# Substitutions in a nanobody against a Vibrio GIY-YIG nuclease family protein

The starting design is a 124-residue nanobody, modelled with its CDR2 and CDR3 loops resting on a GIY-YIG nuclease family protein from Vibrio.

Target sequence: MQLLDEEWKGWSEWYRLTEVDLRAIPTDVAGTYIIACNESLSRAHGADDQGVLDIGESGNLRGRIRAFKRCATGESKKGHMAGWRYFSLGYHEIHPFESLWVCYRICDDKDAAYREEGRLLRAYVEQHYELPPLNYKFNWSQSESKKEAV

Starting nanobody: DVQLVESGGGLVQPGGSLRLSCAASGFTINDYTMGWFRQAPGKEREFIGAIVGGLNFTYYAVSEKGRFTISRDNSKNTLYLQMNSLRPEDTAVYYCAAERKLRRSSDEDDYDYWGQGTLVTVSS

The predicted pose of the binder on its target:
């Protein structure tokens, strides 16, 4: 199964993170997003040829993507754990920030965004037998109130 | 001038494999969303799958079994469709198409450029 075949409706175009116009996303709307690089990623049981680094959701989609960018460039250590992991673990040396892309979907509310994230993470784990690289510790350290899909 | 030229079609027995090619000129396929469609006799044209330019993100309308695989070679400006385990119901004219926007696009009306098609016949 590849990610998002039949249920891709409502998703944006892919934008380079260096070029995405966050003003196209209204403030305080919920949504789900995918961060990908333009290269295959090594996984425990093979390769991820879609290059997915992070799958996330937020009740404030615009702010969440902005926080990823600030953390991923080293401008902030706070606001986005996956963005800070990208920078602090040295992923930027292998997959430069200029090679990162984002695609997002505005959802009706936080619960809908959470369900969509869960669907995407479940599909990823079914194919690769692990979470995307930057998701690895985020769900375990900050998500006691969230139900995790496996 | 923009051109898409499909090749690799022909007669193949059930269970066989075939690789279709789509050579593009007049534009760089890595800047476009490149898709494959097919039209069986008496049927509407249907979406098979696509690959988004700039990254290797592929997606398919029919994903079970993974019989069909889309790939590209940017150095040859060529798109491919690998078809395995072919069946008589796969008999169709196969088209490649290109869209300027980098998105999932299964609607044929979203695609700006089209090839002339290549016929695949699956029969014993």
């Amino acid at each position: 199964m590849q990610l998002l075949d039949e249920e891709w409706k409502g998703w944006s175009e892919w934008y380079r993170l260096t070029e995405v116009d966050l003003r196209a996303i209204p403030t305080d709307v919920a949504g789900t997003y995918i961060i990908a690089c333009n290269e295959s990623l090594s996984r425990a049981h093979g390769a991820d040829d879609q290059g997915v680094l992070d799958i996330g959701e937020s009740g404030n989609l615009r702010g969440r993507i902005r926080a990823f960018k600030r953390c991923a460039t080293g401008e902030s250590k706070k606001g986005h754990m996956a963005g800070w992991r990208y920078f602090s673990l040295g992923y930027h040396e292998i997959h430069p920030f200029e090679s990162l892309w984002v695609c997002y979907r505005i959802c009706d509310d936080k619960d809908a965004a959470y369900r969509e994230e869960g669907r995407l993470l479940r599909a990823y784990v079914e194919q690769h037998y692990e979470l995307p690289p930057l998701n690895y510790k985020f769900n375990w350290s900050q998500s006691e109130s969230k139900k995790e899909a496996v | 001038d923009v051109q898409l030229v499909e090749s690799g079609g022909g007669l193949v027995q059930p269970g066989g494999s075939l690789r279709l090619s789509c050579a593009a000129s007049g534009f760089t396929i890595n800047d476009y969303t490149m898709g494959w469609f097919r039209q069986a006799p008496g049927k509407e044209r249907e979406f098979i799958g696509a690959i988004v330019g700039g990254l290797n993100f592929t997606y398919y309308a029919v994903s079970e079994k993974g019989r069909f695989t889309i790939s590209r070679d940017n150095s040859k400006n060529t798109l491919y469709l690998q078809m395995n385990s072919l069946r008589p119901e796969d008999t169709a004219v196969y088209y490649c198409a290109a869209e300027r926007k980098l998105r999932r696009s299964s609607d044929e009306d979203d695609y700006d450029y089209w090839g002339q098609g290549t016929l695949v016949t699956v029969s014993s």

Numbering runs sequentially along each chain, without an antibody scheme. The site centres on the target's Trp8 in a helix, Trp14 in a loop and Trp101 in a strand. The binder's Val52, Leu55, Phe57, Leu102 and Arg104 lie against these rings, while its Lys101 and Arg103 meet target Glu13.

All structures and binding effects here are computed, not measured. Each variant is compared with the parent sequence, the best design so far, and replaces it only if predicted to bind better.

## L102F

Q: Leu102 in CDR3 rests against target Trp101, and its backbone hydrogen-bonds to target Glu13 and Trp14. Is binding lost with L102F?

A: Predicted binding does decline. The variant cannot be placed reliably, so its contacts are unknown, but a rigid ring may fit poorly where leucine sits.

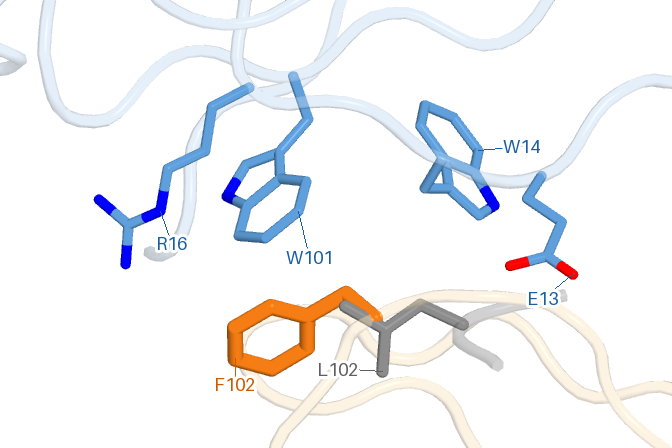
L102F with target Glu13, Trp14, Arg16 and Trp101, showing the old side chain in gray, the new one in orange and target residues in blue. The close-ups each come from a single predicted structure, whose polar contacts are dashed; the text goes by what most predictions agree on, which may be fewer bonds.

## G53V

Q: Gly53 in CDR2 only grazes target Trp101. Is binding impaired by G53V?

A: Yes, it is predicted to be impaired, and no dependable pose emerges. Valine may restrict a backbone shape that glycine allows.

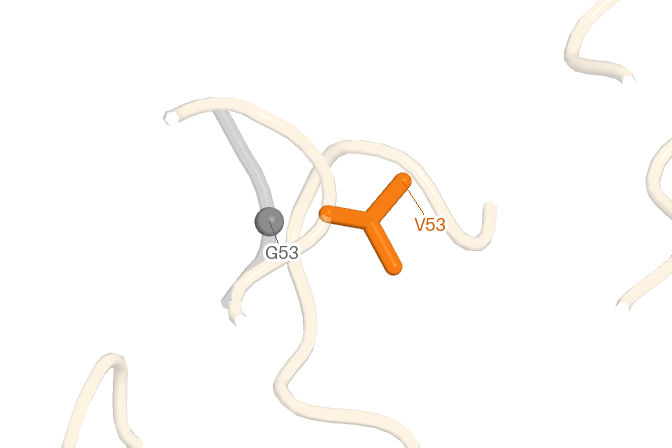
G53V laid onto the parent's pose, with no target residue near enough to draw.

## G54Y

Q: Gly54 in CDR2 lightly brushes target Asn38 and Trp101. Is binding diminished in the G54Y variant?

A: No; predicted binding is about the same, so the parent sequence stays. The tyrosine lies against target Trp101, and binder Phe47 and Ser106 reach target Asp5. These gains may be offset by the loss of hydrogen bonds to target Glu13 and the Asp5 backbone, and of packing against target Asn38.

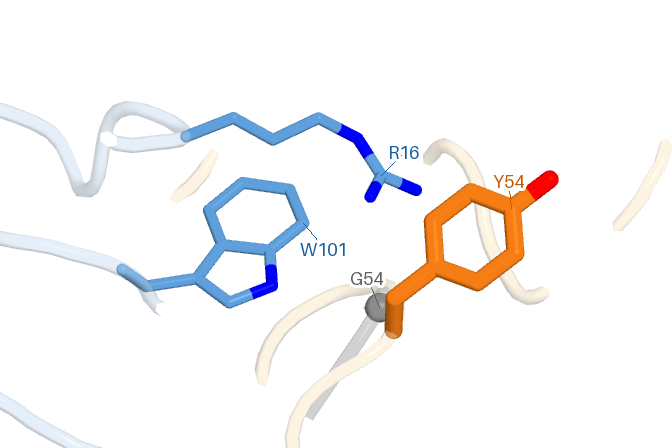
G54Y beside target Arg16 and Trp101.

## F57T

Q: Phe57 in CDR2 nestles against target Trp8, Trp14 and Gln50. Does F57T strengthen the binder's hold?

A: No, modelled binding gets weaker, and the pose is uncertain. Threonine is probably too small and polar to replace a ring spanning two tryptophans.

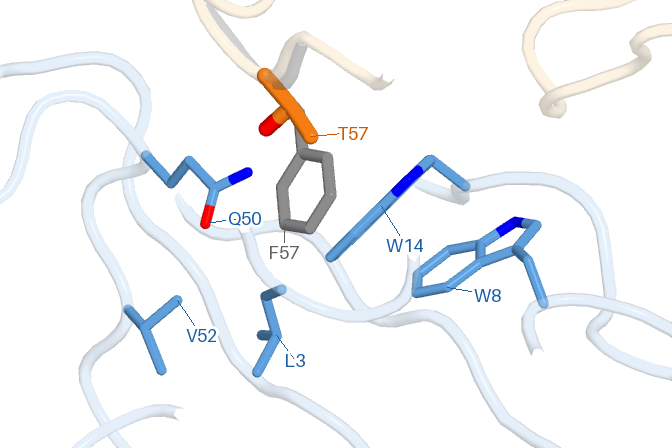
F57T laid onto the parent's pose, with target Leu3, Trp8, Trp14, Gln50 and Val52.

## Y59K

Q: Tyr59 in CDR2 makes only glancing contact with target Gln2. Is binding lost with Y59K?

A: Computed binding declines, with no trustworthy placement. So faint a contact does not explain this, though the ring might help support the binder's own loops.

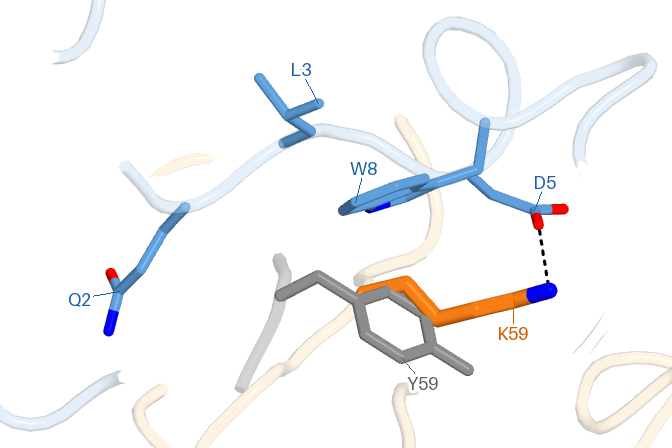
Y59K near target Gln2, Leu3, Asp5 and Trp8.

## R104I

Q: Arg104 in CDR3 leans on target Trp8 and hydrogen-bonds to the backbone of target Asp5. Is binding impaired by R104I?

A: Not at all; predicted binding is greatly enhanced, and R104I joins the parent sequence. Isoleucine gives up the hydrogen bond but stays against target Trp8, while binder Tyr59 gains contact with target Leu4. A compact hydrophobic side chain probably suits this aromatic surface better than a flexible, charged one that is costly to remove from water.

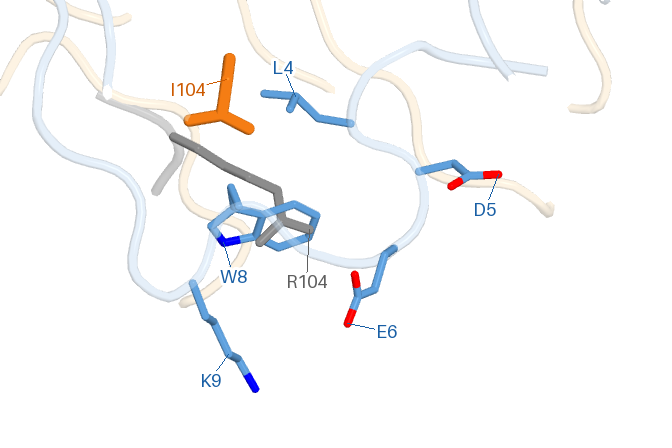
R104I among target Leu4, Asp5, Glu6, Trp8 and Lys9.

## L102G

Q: Binder Leu102 still touches target Trp101 and bonds through its backbone to target Glu13 and Trp14. Is binding diminished in the L102G variant?

A: Yes, it is predicted to be sharply diminished, and no reliable pose is found. Removing the side chain likely sacrifices packing and loosens the backbone that makes those bonds.

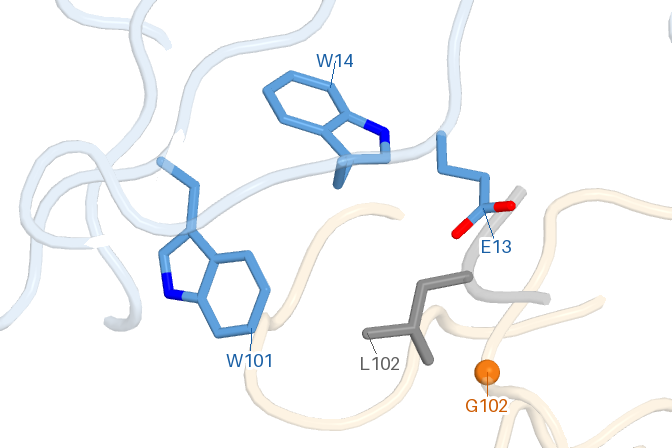
L102G with target Glu13, Trp14 and Trp101.

## E99L

Q: Glu99 in CDR3 has no consistent contact with the target. Does E99L strengthen the binder's hold?

A: Yes, it strengthens predicted binding and is carried forward. Leucine makes no steady contact either, so the interface offers no direct explanation. It may stabilize the loop, or help by removing negative charge from a binder facing several acidic residues.

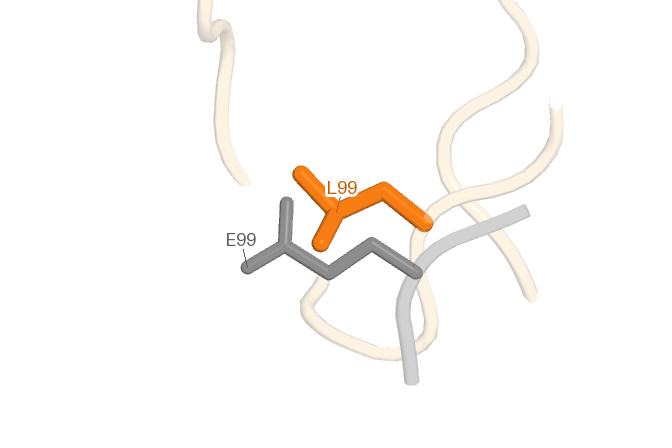
E99L, with no target residue close enough to show.

## S106M

Q: Ser106 in CDR3 sits against target Asp5. Is binding lost with S106M?

A: No, modelled binding improves, and the substitution is kept. Methionine retains the contact and adds a hydrogen bond from its backbone to target Asp5, while binder Ile104 now reaches target Trp14. However, binder Tyr59 loses contact with target Asp5 and Trp8, and binder Asp107 nears the like charge of Asp5. A better-seated CDR3 plausibly outweighs these costs.

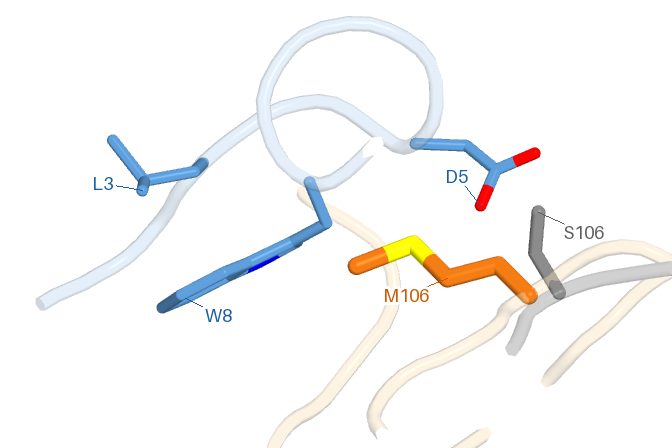
S106M beside target Leu3, Asp5 and Trp8.

## L102Y

Q: Binder Leu102 retains its backbone bonds to target Glu13 and Trp14 and its contact with target Trp101. Is binding impaired by L102Y?

A: Yes, predicted binding is severely impaired. Tyrosine touches both tryptophans and keeps the Trp14 bond, but loses the Glu13 bond, and the nanobody shifts. CDR2 gains contacts with target Ala36, Asn38 and Gln50, yet its Phe57 leaves target Trp8 and its Thr58 no longer bonds to Gln50. With phenylalanine and glycine also faring worse, this position appears to need leucine's size and shape.

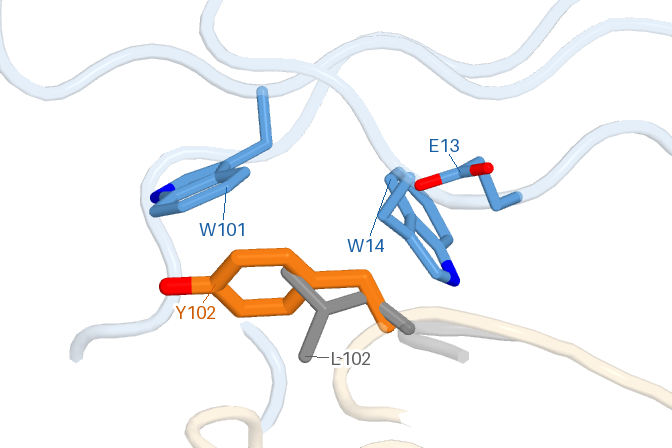
L102Y with target Glu13, Trp14 and Trp101.

## G54T

Q: Binder Gly54 now skims target Arg16, Asn38 and Trp101. Is binding diminished in the G54T variant?

A: Yes, computed binding is greatly diminished. Threonine skims the same residues, while binder Leu55 trades target Asn38 for Ala36, changes that hardly explain the drop. Tyrosine is tolerated in an earlier parent, so branching close to the backbone is a likelier cause than bulk.

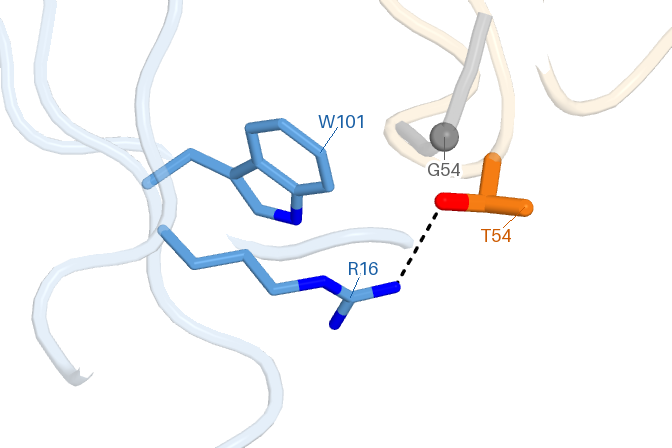
G54T beside target Arg16 and Trp101.

## I104K

Q: Binder Ile104 lies against target Trp8 and Trp14. Does I104K strengthen the binder's hold?

A: No, predicted binding gets much weaker, and the placement becomes unreliable. Both lysine and arginine trail isoleucine, suggesting that this spot prefers a nonpolar side chain despite the acidic residues nearby.

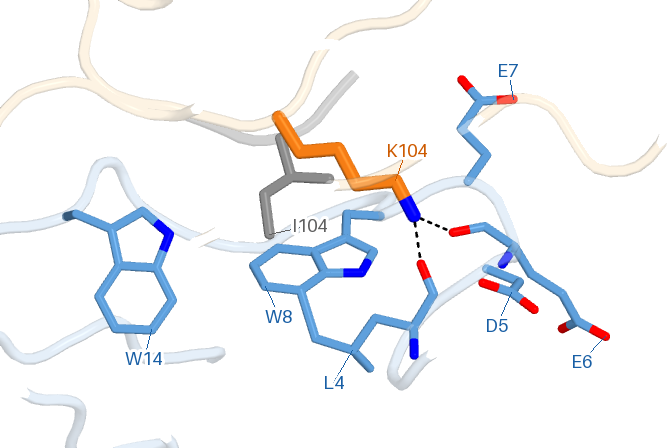
I104K near target Asp5, Glu6, Glu7, Trp8 and Trp14.

## N56Q

Q: Asn56 in CDR2 just brushes target Asn38, Asp49 and Gln50. Is binding lost with N56Q?

A: Yes, much of the predicted binding is lost. Glutamine reaches target Glu39, and binder Tyr59 meets target Gln2, but binder Ile104 leaves target Trp14 and binder Met106 lets go of target Asp5. The longer side chain may nudge the nanobody at CDR3's expense.

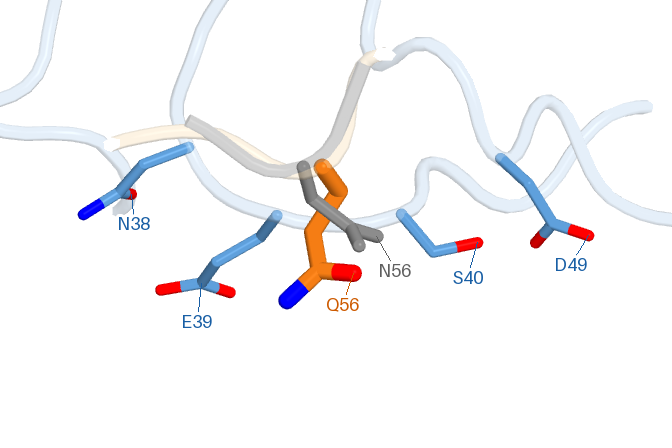
N56Q with target Asn38, Glu39, Ser40 and Asp49.

## N56Y

Q: Binder Asn56 sits at the fringe of target Asn38, Asp49 and Gln50. Is binding impaired by N56Y?

A: Yes, modelled binding is heavily impaired. Tyrosine spreads over target Asn38, Glu39, Ser40 and Asp49, and CDR2 gains hydrogen bonds to target Trp101 and Asp49. Yet binder Ile104 again leaves target Trp14, and binder Met106 loses its bond to target Asp5. Extra contacts at this edge apparently cannot make up for unsettling CDR3.

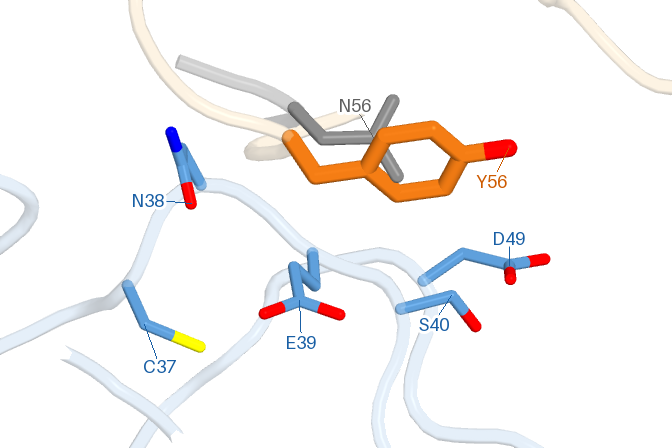
N56Y with target Cys37, Asn38, Glu39, Ser40 and Asp49.

## S105N

Q: Ser105 in CDR3 grazes target Asp5. Is binding diminished in the S105N variant?

A: Yes, predicted binding falls steeply. Asparagine finds no lasting target contact. CDR2 gains contacts with target Trp101 and Gln2, but binder Ile104 parts from target Trp14 and binder Met106 loses its bond to target Asp5. The small serine may allow a loop shape that positions both neighbours.

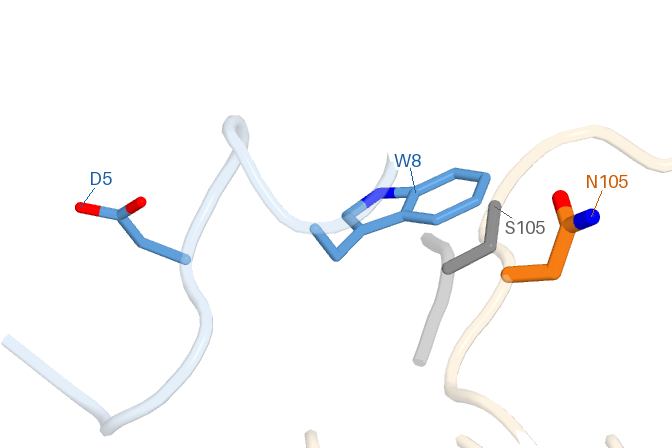
S105N near target Asp5 and Trp8.

## The design with R104I, E99L and S106M

The best design overall carries these three substitutions. It has a confidently modelled interface and is predicted to bind far better than the start.

Final sequence: DVQLVESGGGLVQPGGSLRLSCAASGFTINDYTMGWFRQAPGKEREFIGAIVGGLNFTYYAVSEKGRFTISRDNSKNTLYLQMNSLRPEDTAVYYCAALRKLRISMDEDDYDYWGQGTLVTVSS

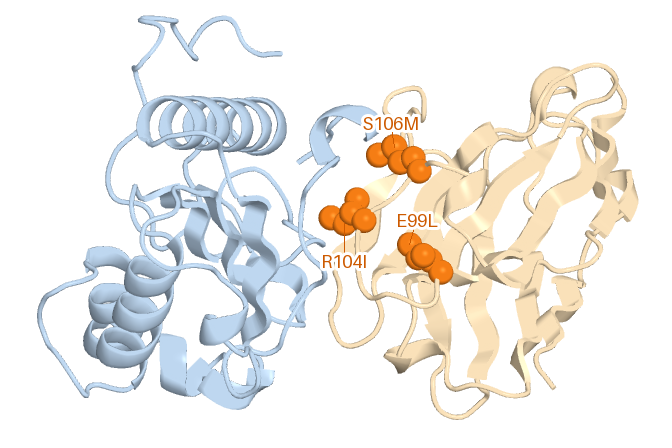
The whole final complex, with the target pale blue, the binder pale orange and the substituted Leu99, Ile104 and Met106 side chains as orange spheres.

The predictions favor hydrophobic cover for the target's Trp8, Trp14 and Trp101. On the binder, that means an aromatic ring at 57, leucine at 102 and a compact nonpolar residue at 104, alongside Val52 and Leu55. Around this core, the backbones of binder Thr58, Leu102 and Met106 hydrogen-bond to the target, and binder Asp107 forms a salt bridge with target Lys9. Methionine is preferred to serine at binder position 106, and leucine to glutamate at 99, although the latter position makes no steady target contact.

The predictions also favor keeping the binder's Gly53, Asn56, Tyr59 and Ser105, however lightly they touch the target. They argue against positive charge at 104, rings or glycine at 102, threonine at 54 or 57, and larger residues at 56 that gain edge contacts while CDR3 loses its own.